User: The target is molybdopterin adenylyltransferase.

Target sequence: MTQFKVGLVSISDRASQGVYEDKGLPALQQWLEQALIAPFAVEKRLIPDEQPLIEQTLKELVDECGCHLVLTTGGTGPAKRDVTPDATLAVADREMPGFGEQMRQISLQFVPTAILSRQVGVIRKESLILNLPGQPKAIKETLEGLKDENGKVIVKGIFAAVPYCLELLSGIYIDTHKAIVDSFRPKKK

Starting minibinder: SPFSADSKRRVREAIKDDPFARRQFRRLLRADGEEAPRLAKEYLRSLELFGPGDAAEEFEEVLREQ

In silico complex, binder last:
Amino acid sequence: MTQFKVGLVSISDRASQGVYEDKGLPALQQWLEQALIAPFAVEKRLIPDEQPLIEQTLKELVDECGCHLVLTTGGTGPAKRDVTPDATLAVADREMPGFGEQMRQISLQFVPTAILSRQVGVIRKESLILNLPGQPKAIKETLEGLKDENGKVIVKGIFAAVPYCLELLSGIYIDTHKAIVDSFRPKKK
Amino acid sequence: SPFSADSKRRVREAIKDDPFARRQFRRLLRADGEEAPRLAKEYLRSLELFGPGDAAEEFEEVLREQ
């Protein structure tokens, strides 16, 4: 029985050099611990905004570490050193445009400049790689979506589609606490 | 603008290497009183999505001091 393994990559020149404490990796791990029902293994990396190193890291996590899912945070804006999506596409077998589209739809609930966000989702081998925003609040909103004060869904988060996507890619089974993310699977008897 | 000279300096340092964040902040500083609260909220959200380093935290702290 293979345990679910997730790679978490925080991409920040300033955090990787110790200029400030990285908040991306703790936010990702904490959210996954709250959202996922079963235990999982984690591989963590904190690296600078250097495209060759991002590519190498993503390949290592998929090809050598056997991560079924890789989540990145940071480097998704329009600036010259925002190269995370470029690195992600460079190591991809196929792009999954729907993830990027949904992430922007979620962010457009808050601010019109979300259209400048460049994050993507891709497949490499049997693994899913998703780019996420840099800050913890935006990470949470992207993963779980938005609900109103009565708990009614305003917009679905991208993690609703992740468990079924992973099952189709590699056969790995994961499930989520419905109160955090109501994940999708097609019904069968 | 409603921001102190110290607040502006702190934000500018955090965004100094990101020309998009710098232009957005410049526009916010020129906003009139009716637009300024909305543009400040939008700027914080933009920094949270793809702003450089600790810029979102710095700007949020500046807003609390207002």

Expert: Every structure and binding outcome here comes from computed predictions, with nothing measured.

User: The first step is L to M at position 49. The binder's L49, in helix 3, packs against target S107, A114 and P133 and shares a backbone hydrogen bond with G134. Does this weaken the interaction?

Expert: Yes, the predicted interaction weakens, so the starting design remains the incumbent. The variant has no reliable modelled placement on the target. Methionine is also hydrophobic, but its longer, more flexible chain may fill this spot less snugly than branched leucine.

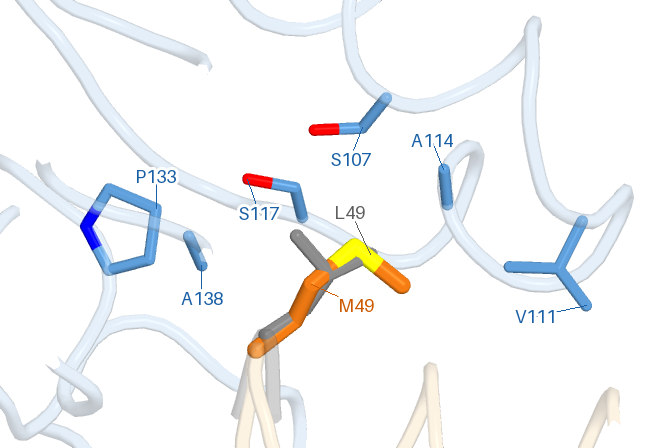
L to M at position 49 near target S107, A114 and P133, with the old side chain gray, the new one orange and target residues blue. These views use one predicted model apiece and draw its polar contacts as dashes; only those that persist from model to model count as bonds in the text.

User: Also in helix 3, binder R45 lies against target F110 and V111 and forms a salt bridge with E141, though positively charged K137 is close. Does R to Q at position 45 improve binding?

Expert: No, predicted binding is much worse, and no dependable complex emerges. Glutamine is shorter and neutral, so it probably gives up the salt bridge and some packing, outweighing any relief from being near K137.

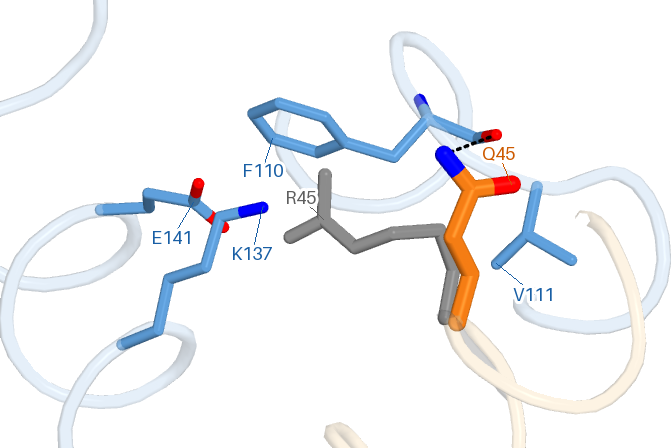
R to Q at position 45, with target F110, V111, K137 and E141.

User: Take E to I at position 42 together with R to K at position 45. Binder E42 rests on target V111 and P112, a helical turn from R45. How does this variant stack up against the incumbent?

Expert: Far behind it in the predictions, with its placement uncertain. Lysine keeps the positive charge but lacks arginine's broad, flat tip, which may matter for bridging to E141. The isoleucine could also be responsible, since both substitutions arrive together.

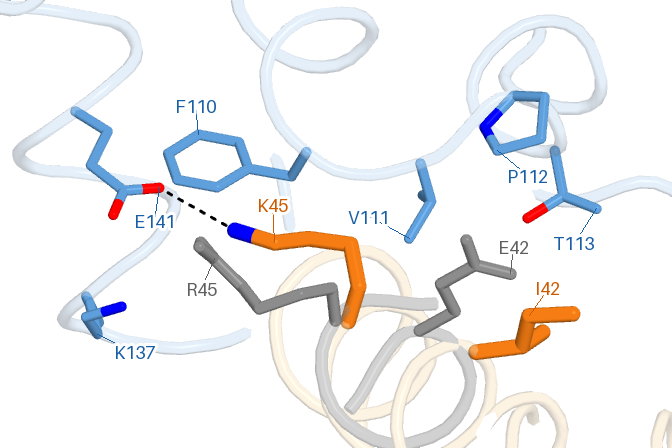
E to I at position 42 and R to K at position 45, with target F110, V111, P112 and E141.

User: Binder S46, in helix 3, hydrogen-bonds to target T113. What would you expect S to L at position 46 to do to binding?

Expert: Probably weaken it greatly, and the prediction settles on no clear arrangement. Leucine has no hydroxyl to offer T113, and its bulk may crowd a space suited to serine.

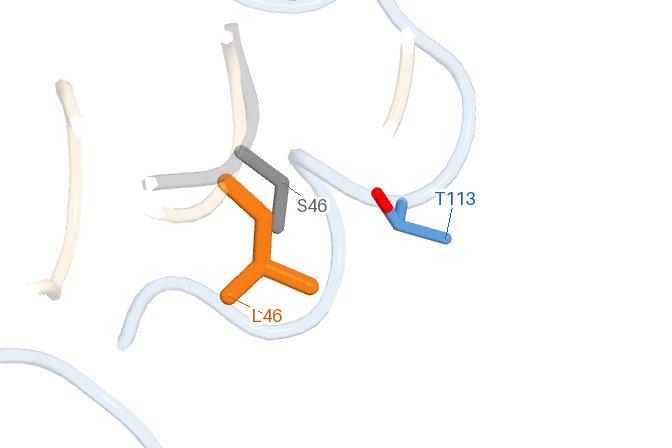
S to L at position 46, beside target T113.

User: Binder Q24, in helix 2, only grazes target T113. Does Q to E at position 24 strengthen or weaken the complex?

Expert: Neither, by the prediction, so the incumbent stays. Glutamate makes the same marginal contact, probably too slight for its charge to matter. Elsewhere, the salt bridge from binder E57 to target K23 disappears without evident cost.

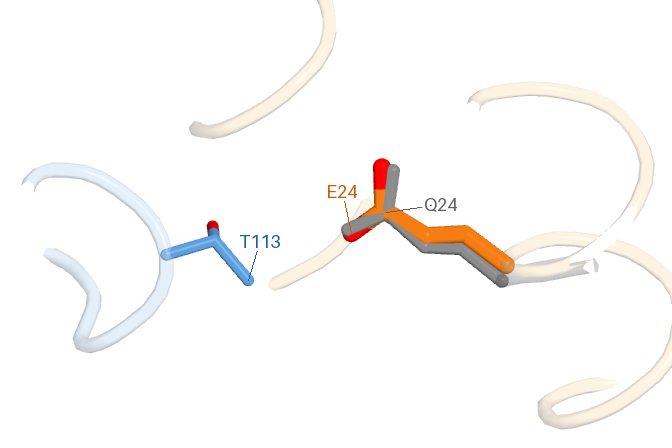
Q to E at position 24, near target T113.

User: Back to the binder's arginine that meets target F110, V111 and E141. Does R to V at position 45 weaken the interaction?

Expert: Yes, it is predicted to weaken it, though less severely than glutamine does. No trustworthy structure is available to explain that difference. Valine is hydrophobic like F110 and V111, but likely too short to replace arginine's packing, and it cannot pair with E141.

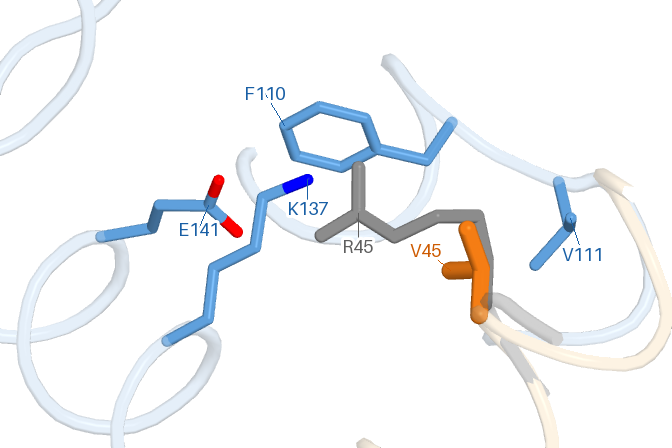
R to V at position 45, with target F110, V111, K137 and E141.

User: Binder F50, in the loop after helix 3, nestles among target G77, P78, T113, L116 and S117. Does F to S at position 50 improve binding?

Expert: No, it makes predicted binding worse and leaves the binding geometry unresolved. Exchanging the ring for a small polar group presumably leaves this pocket mostly empty.

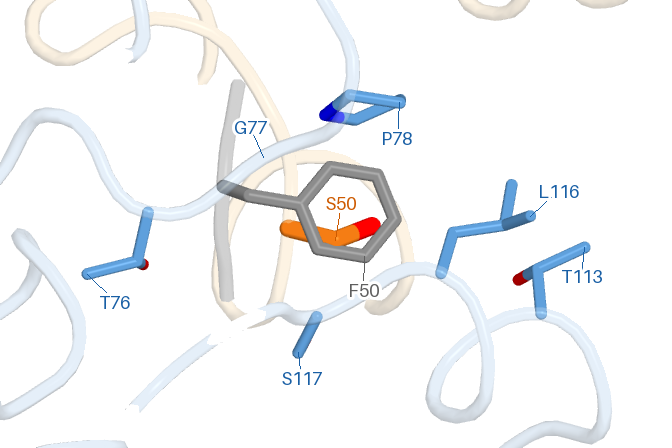
F to S at position 50, among target G77, P78, T113, L116 and S117.

User: Now combine E to M at position 48 with F to Y at position 50. Binder E48, in helix 3, packs on target Q135 and shares a backbone hydrogen bond with it, while F50 occupies the pocket by P78 and L116. How does the pair compare with the incumbent?

Expert: It comes out ahead in predicted binding and becomes the incumbent. M48 keeps the Q135 contacts and adds packing against target K137. Y50 keeps the ring's contacts and adds a hydrogen bond to the backbone of T113, although binder L49 loses its backbone bond with G134. The extra packing, the hydroxyl or both could account for the gain.

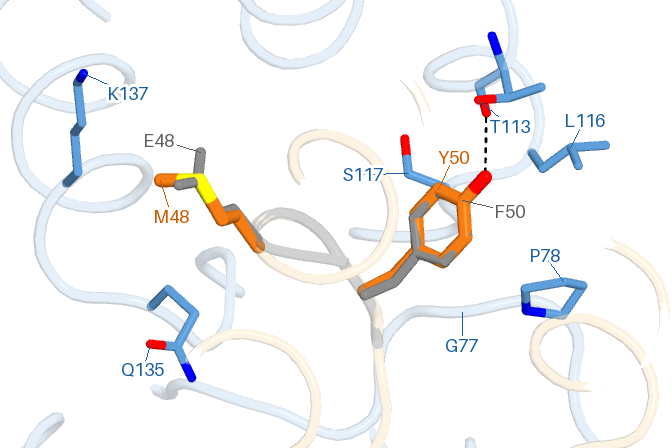
E to M at position 48 and F to Y at position 50, with target P78, T113, L116, Q135 and K137.

User: In this incumbent, binder L49 still sits against target S107, A114 and P133. What do you expect from L to H at position 49?

Expert: Probably weaker binding, so leucine stays. The modelled histidine hydrogen-bonds to target S107 and E141 and packs on S107, F110, V111 and A138, but leaves A114 and P133. Despite small gains elsewhere, binder S46 loses its bond to T113, M48 its backbone bond with Q135, and E42 its contact with V111. Taken with the methionine result, this suggests that leucine's shape matters more than new polar contacts.

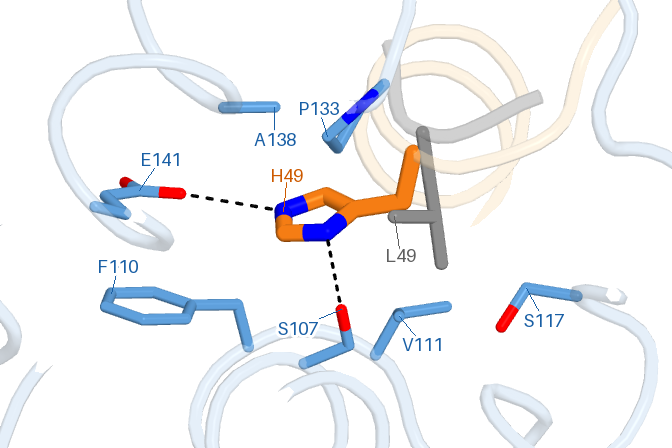
L to H at position 49, with target S107, F110, V111, P133, A138 and E141.

User: Next come R to A at position 45 and A to E at position 56. Binder R45 spans target F110, V111 and E141, and A56, in helix 4, touches target Q135. Do they strengthen or weaken the complex?

Expert: They weaken it sharply in the prediction, which yields no credible docked structure. Alanine removes nearly all of arginine's side chain, a plausible cause given the earlier losses there. Glutamate might also crowd Q135, but its effect cannot be separated.

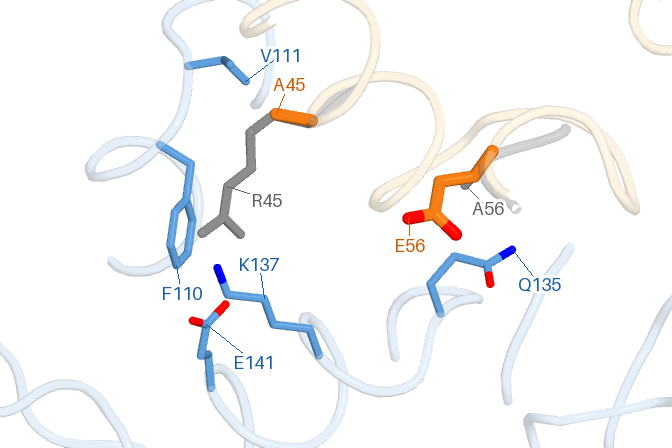
R to A at position 45 and A to E at position 56, with target F110, V111, Q135 and E141.

User: Consider F to W at position 20 with R to L at position 45. Binder F20, in helix 2, lies on target P78 and A79, and R45 has its usual packing and salt bridge. Does this weaken the interaction?

Expert: Yes, the predicted loss is large, and where the binder sits becomes uncertain. Leucine cannot bridge to E141, and tryptophan may be too bulky for the surface at P78. Either could contribute.

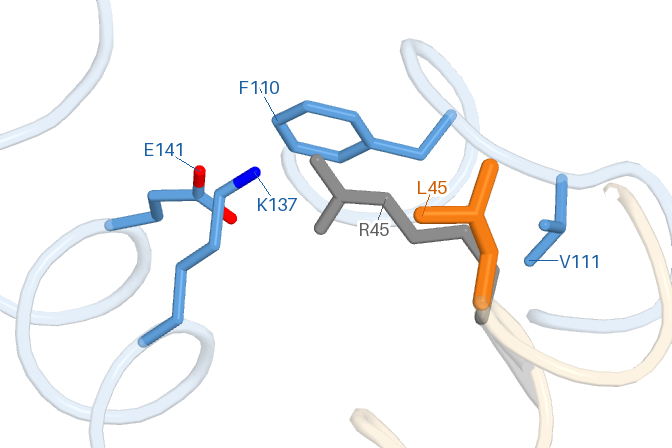
R to L at position 45, with target F110, V111, K137 and E141.

User: Another step pairs R to M at position 45 with G to R at position 53. Binder G53, in the loop before helix 4, hydrogen-bonds through its backbone to target Y20, while R45 reaches F110, V111 and E141. Does this improve binding?

Expert: No, computed binding is far worse. M45 retains only the V111 contact. R53 gives up Y20 but forms a salt bridge with target D22, hydrogen-bonds to S10, T73 and Q135, and packs on T73 and G134. These contacts may fail to offset the loss of R45, or may come at the cost of burying a large charged group and straining a glycine turn.

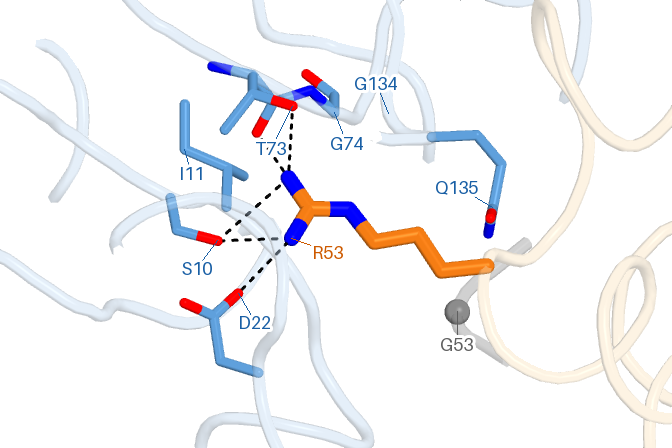
G to R at position 53, with target S10, D22, T73, G134 and Q135.

User: Binder E13, in helix 1, just brushes target R14. How does E to F at position 13 stack up against the incumbent?

Expert: Roughly level in the predictions, so it is not adopted. An aromatic ring can stack against arginine, but this one hardly reaches R14, which likely explains the lack of effect.

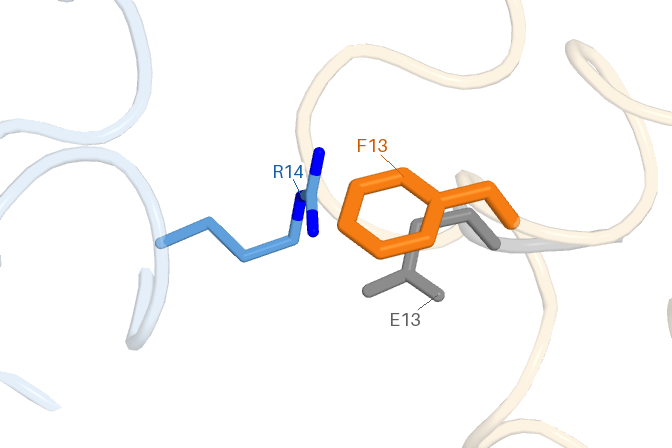
E to F at position 13, near target R14.

User: Binder Y50 fills the pocket lined by target G77, P78, T113, L116 and S117 and bonds to the T113 backbone. What would you expect Y to T at position 50 to do?

Expert: Probably weaken binding a great deal. The modelled threonine touches G77, L116 and S117 but loses P78 and T113. Hydrogen bonds from binder S46 to target T113, M48 to Q135 and G53 to Y20 also vanish. As with serine, a hydroxyl alone seems insufficient, and the ring may seat this whole stretch of the binder.

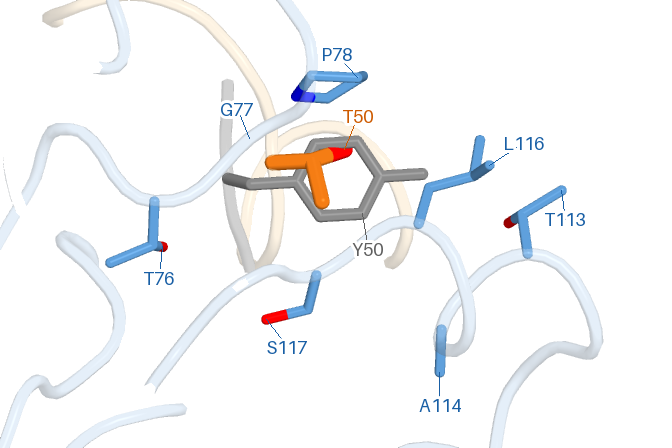
Y to T at position 50, among target G77, P78, T113, L116 and S117.

User: Binder F20 covers target P78 and A79. Does F to R at position 20, on its own, strengthen or weaken the complex?

Expert: It weakens the predicted complex severely, leaving no convincing placement. Proline and alanine offer a nonpolar surface that suits a flat ring, and probably nothing to compensate for covering arginine's charge.

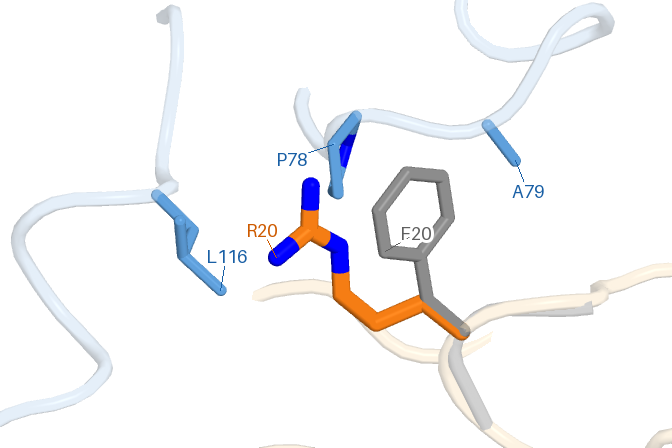
F to R at position 20, with the variant laid onto the earlier design's pose beside target P78, A79 and L116.

User: Binder E57, in helix 4, packs against target K23 and forms a salt bridge with it. Does E to Y at position 57 weaken the interaction?

Expert: No, the predicted interaction tightens, and this variant becomes the incumbent. Y57 still lies against K23 and now also packs on and hydrogen-bonds to target Q135. Binder D54 gains packing on target R14, though K16 comes near that like charge and G53 loses its bond to Y20. The ring's broader contact seems to be worth more than the salt bridge, which already looked dispensable in the step at position 24.

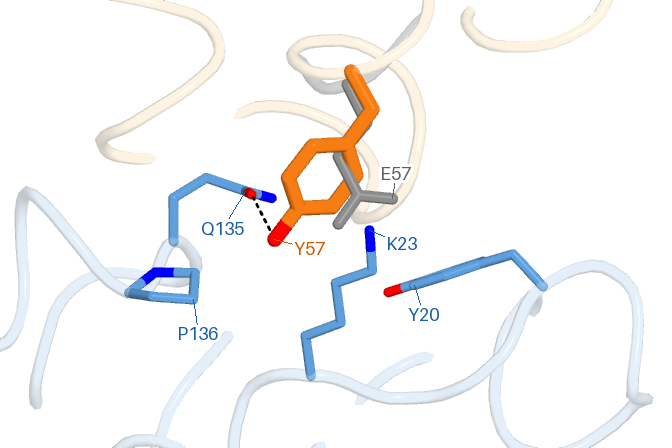
E to Y at position 57, with target Y20, K23, Q135 and P136.

User: Binder P19, in helix 2, has no consistent contact with the target. Does P to E at position 19 improve binding?

Expert: Yes, predicted binding improves, and the substitution is kept. E19 packs on target A79 and hydrogen-bonds to the backbone of K80, while binder E13 gains a salt bridge with target R14. Glutamate's reach and hydrogen-bond acceptors likely let this position grip the target loop beside the patch that binder F20 covers.

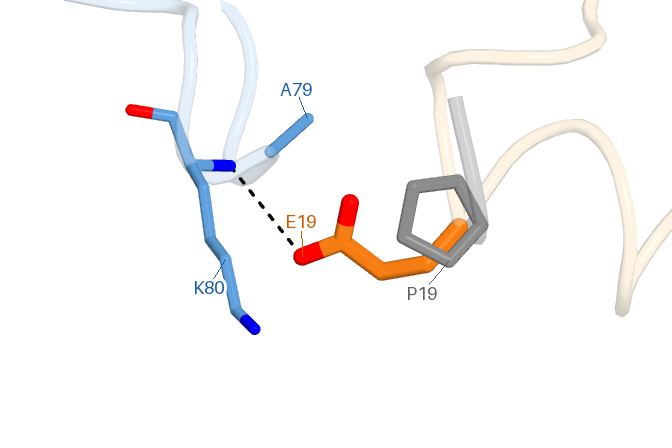
P to E at position 19, with target A79 and K80.

User: Which design is best overall, and what does this target want from a binder?

Expert: The best is this latest incumbent, with a confidently modelled interface and far better predicted binding than the start. It carries P to E at position 19, E to M at position 48, F to Y at position 50 and E to Y at position 57.

Its sequence is: SPFSADSKRRVREAIKDDEFARRQFRRLLRADGEEAPRLAKEYLRSLMLYGPGDAAYEFEEVLREQ

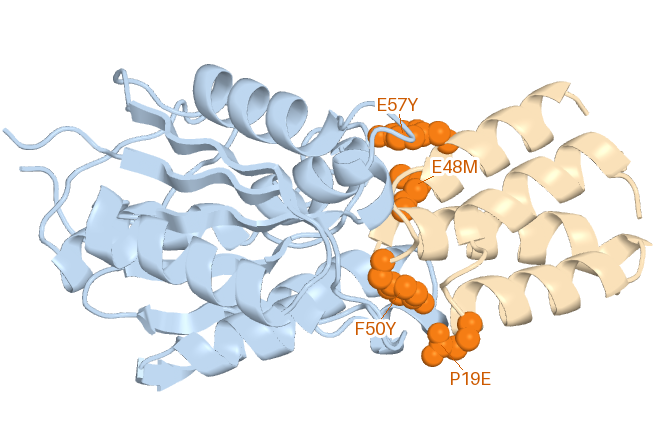
The whole final complex, with the target pale blue, the binder pale orange and the side chains that differ from the start as orange spheres.

The predictions favor a core built on binder helix 3 and the following loop: arginine at 45 to span target F110, V111 and E141, small polar serine at 46 for T113, leucine at 49 against A114 and P133, and an aromatic ring at 50 in the pocket by P78 and L116. Phenylalanine at binder position 20 covers target P78 and A79.

Around that core, they favor glutamate at 19 for the target's K80 backbone and tyrosine at 57 for K23 and Q135. Methionine at 48 and tyrosine at 50 are supported only as a pair. The substitutions at peripheral positions 13 and 24 make little difference.

They argue against replacing R45, putting leucine's bulk at 46, reshaping L49, shrinking the ring at 50 or placing arginine at 20. Extra polar contacts appear to be a poor trade when they disturb that core.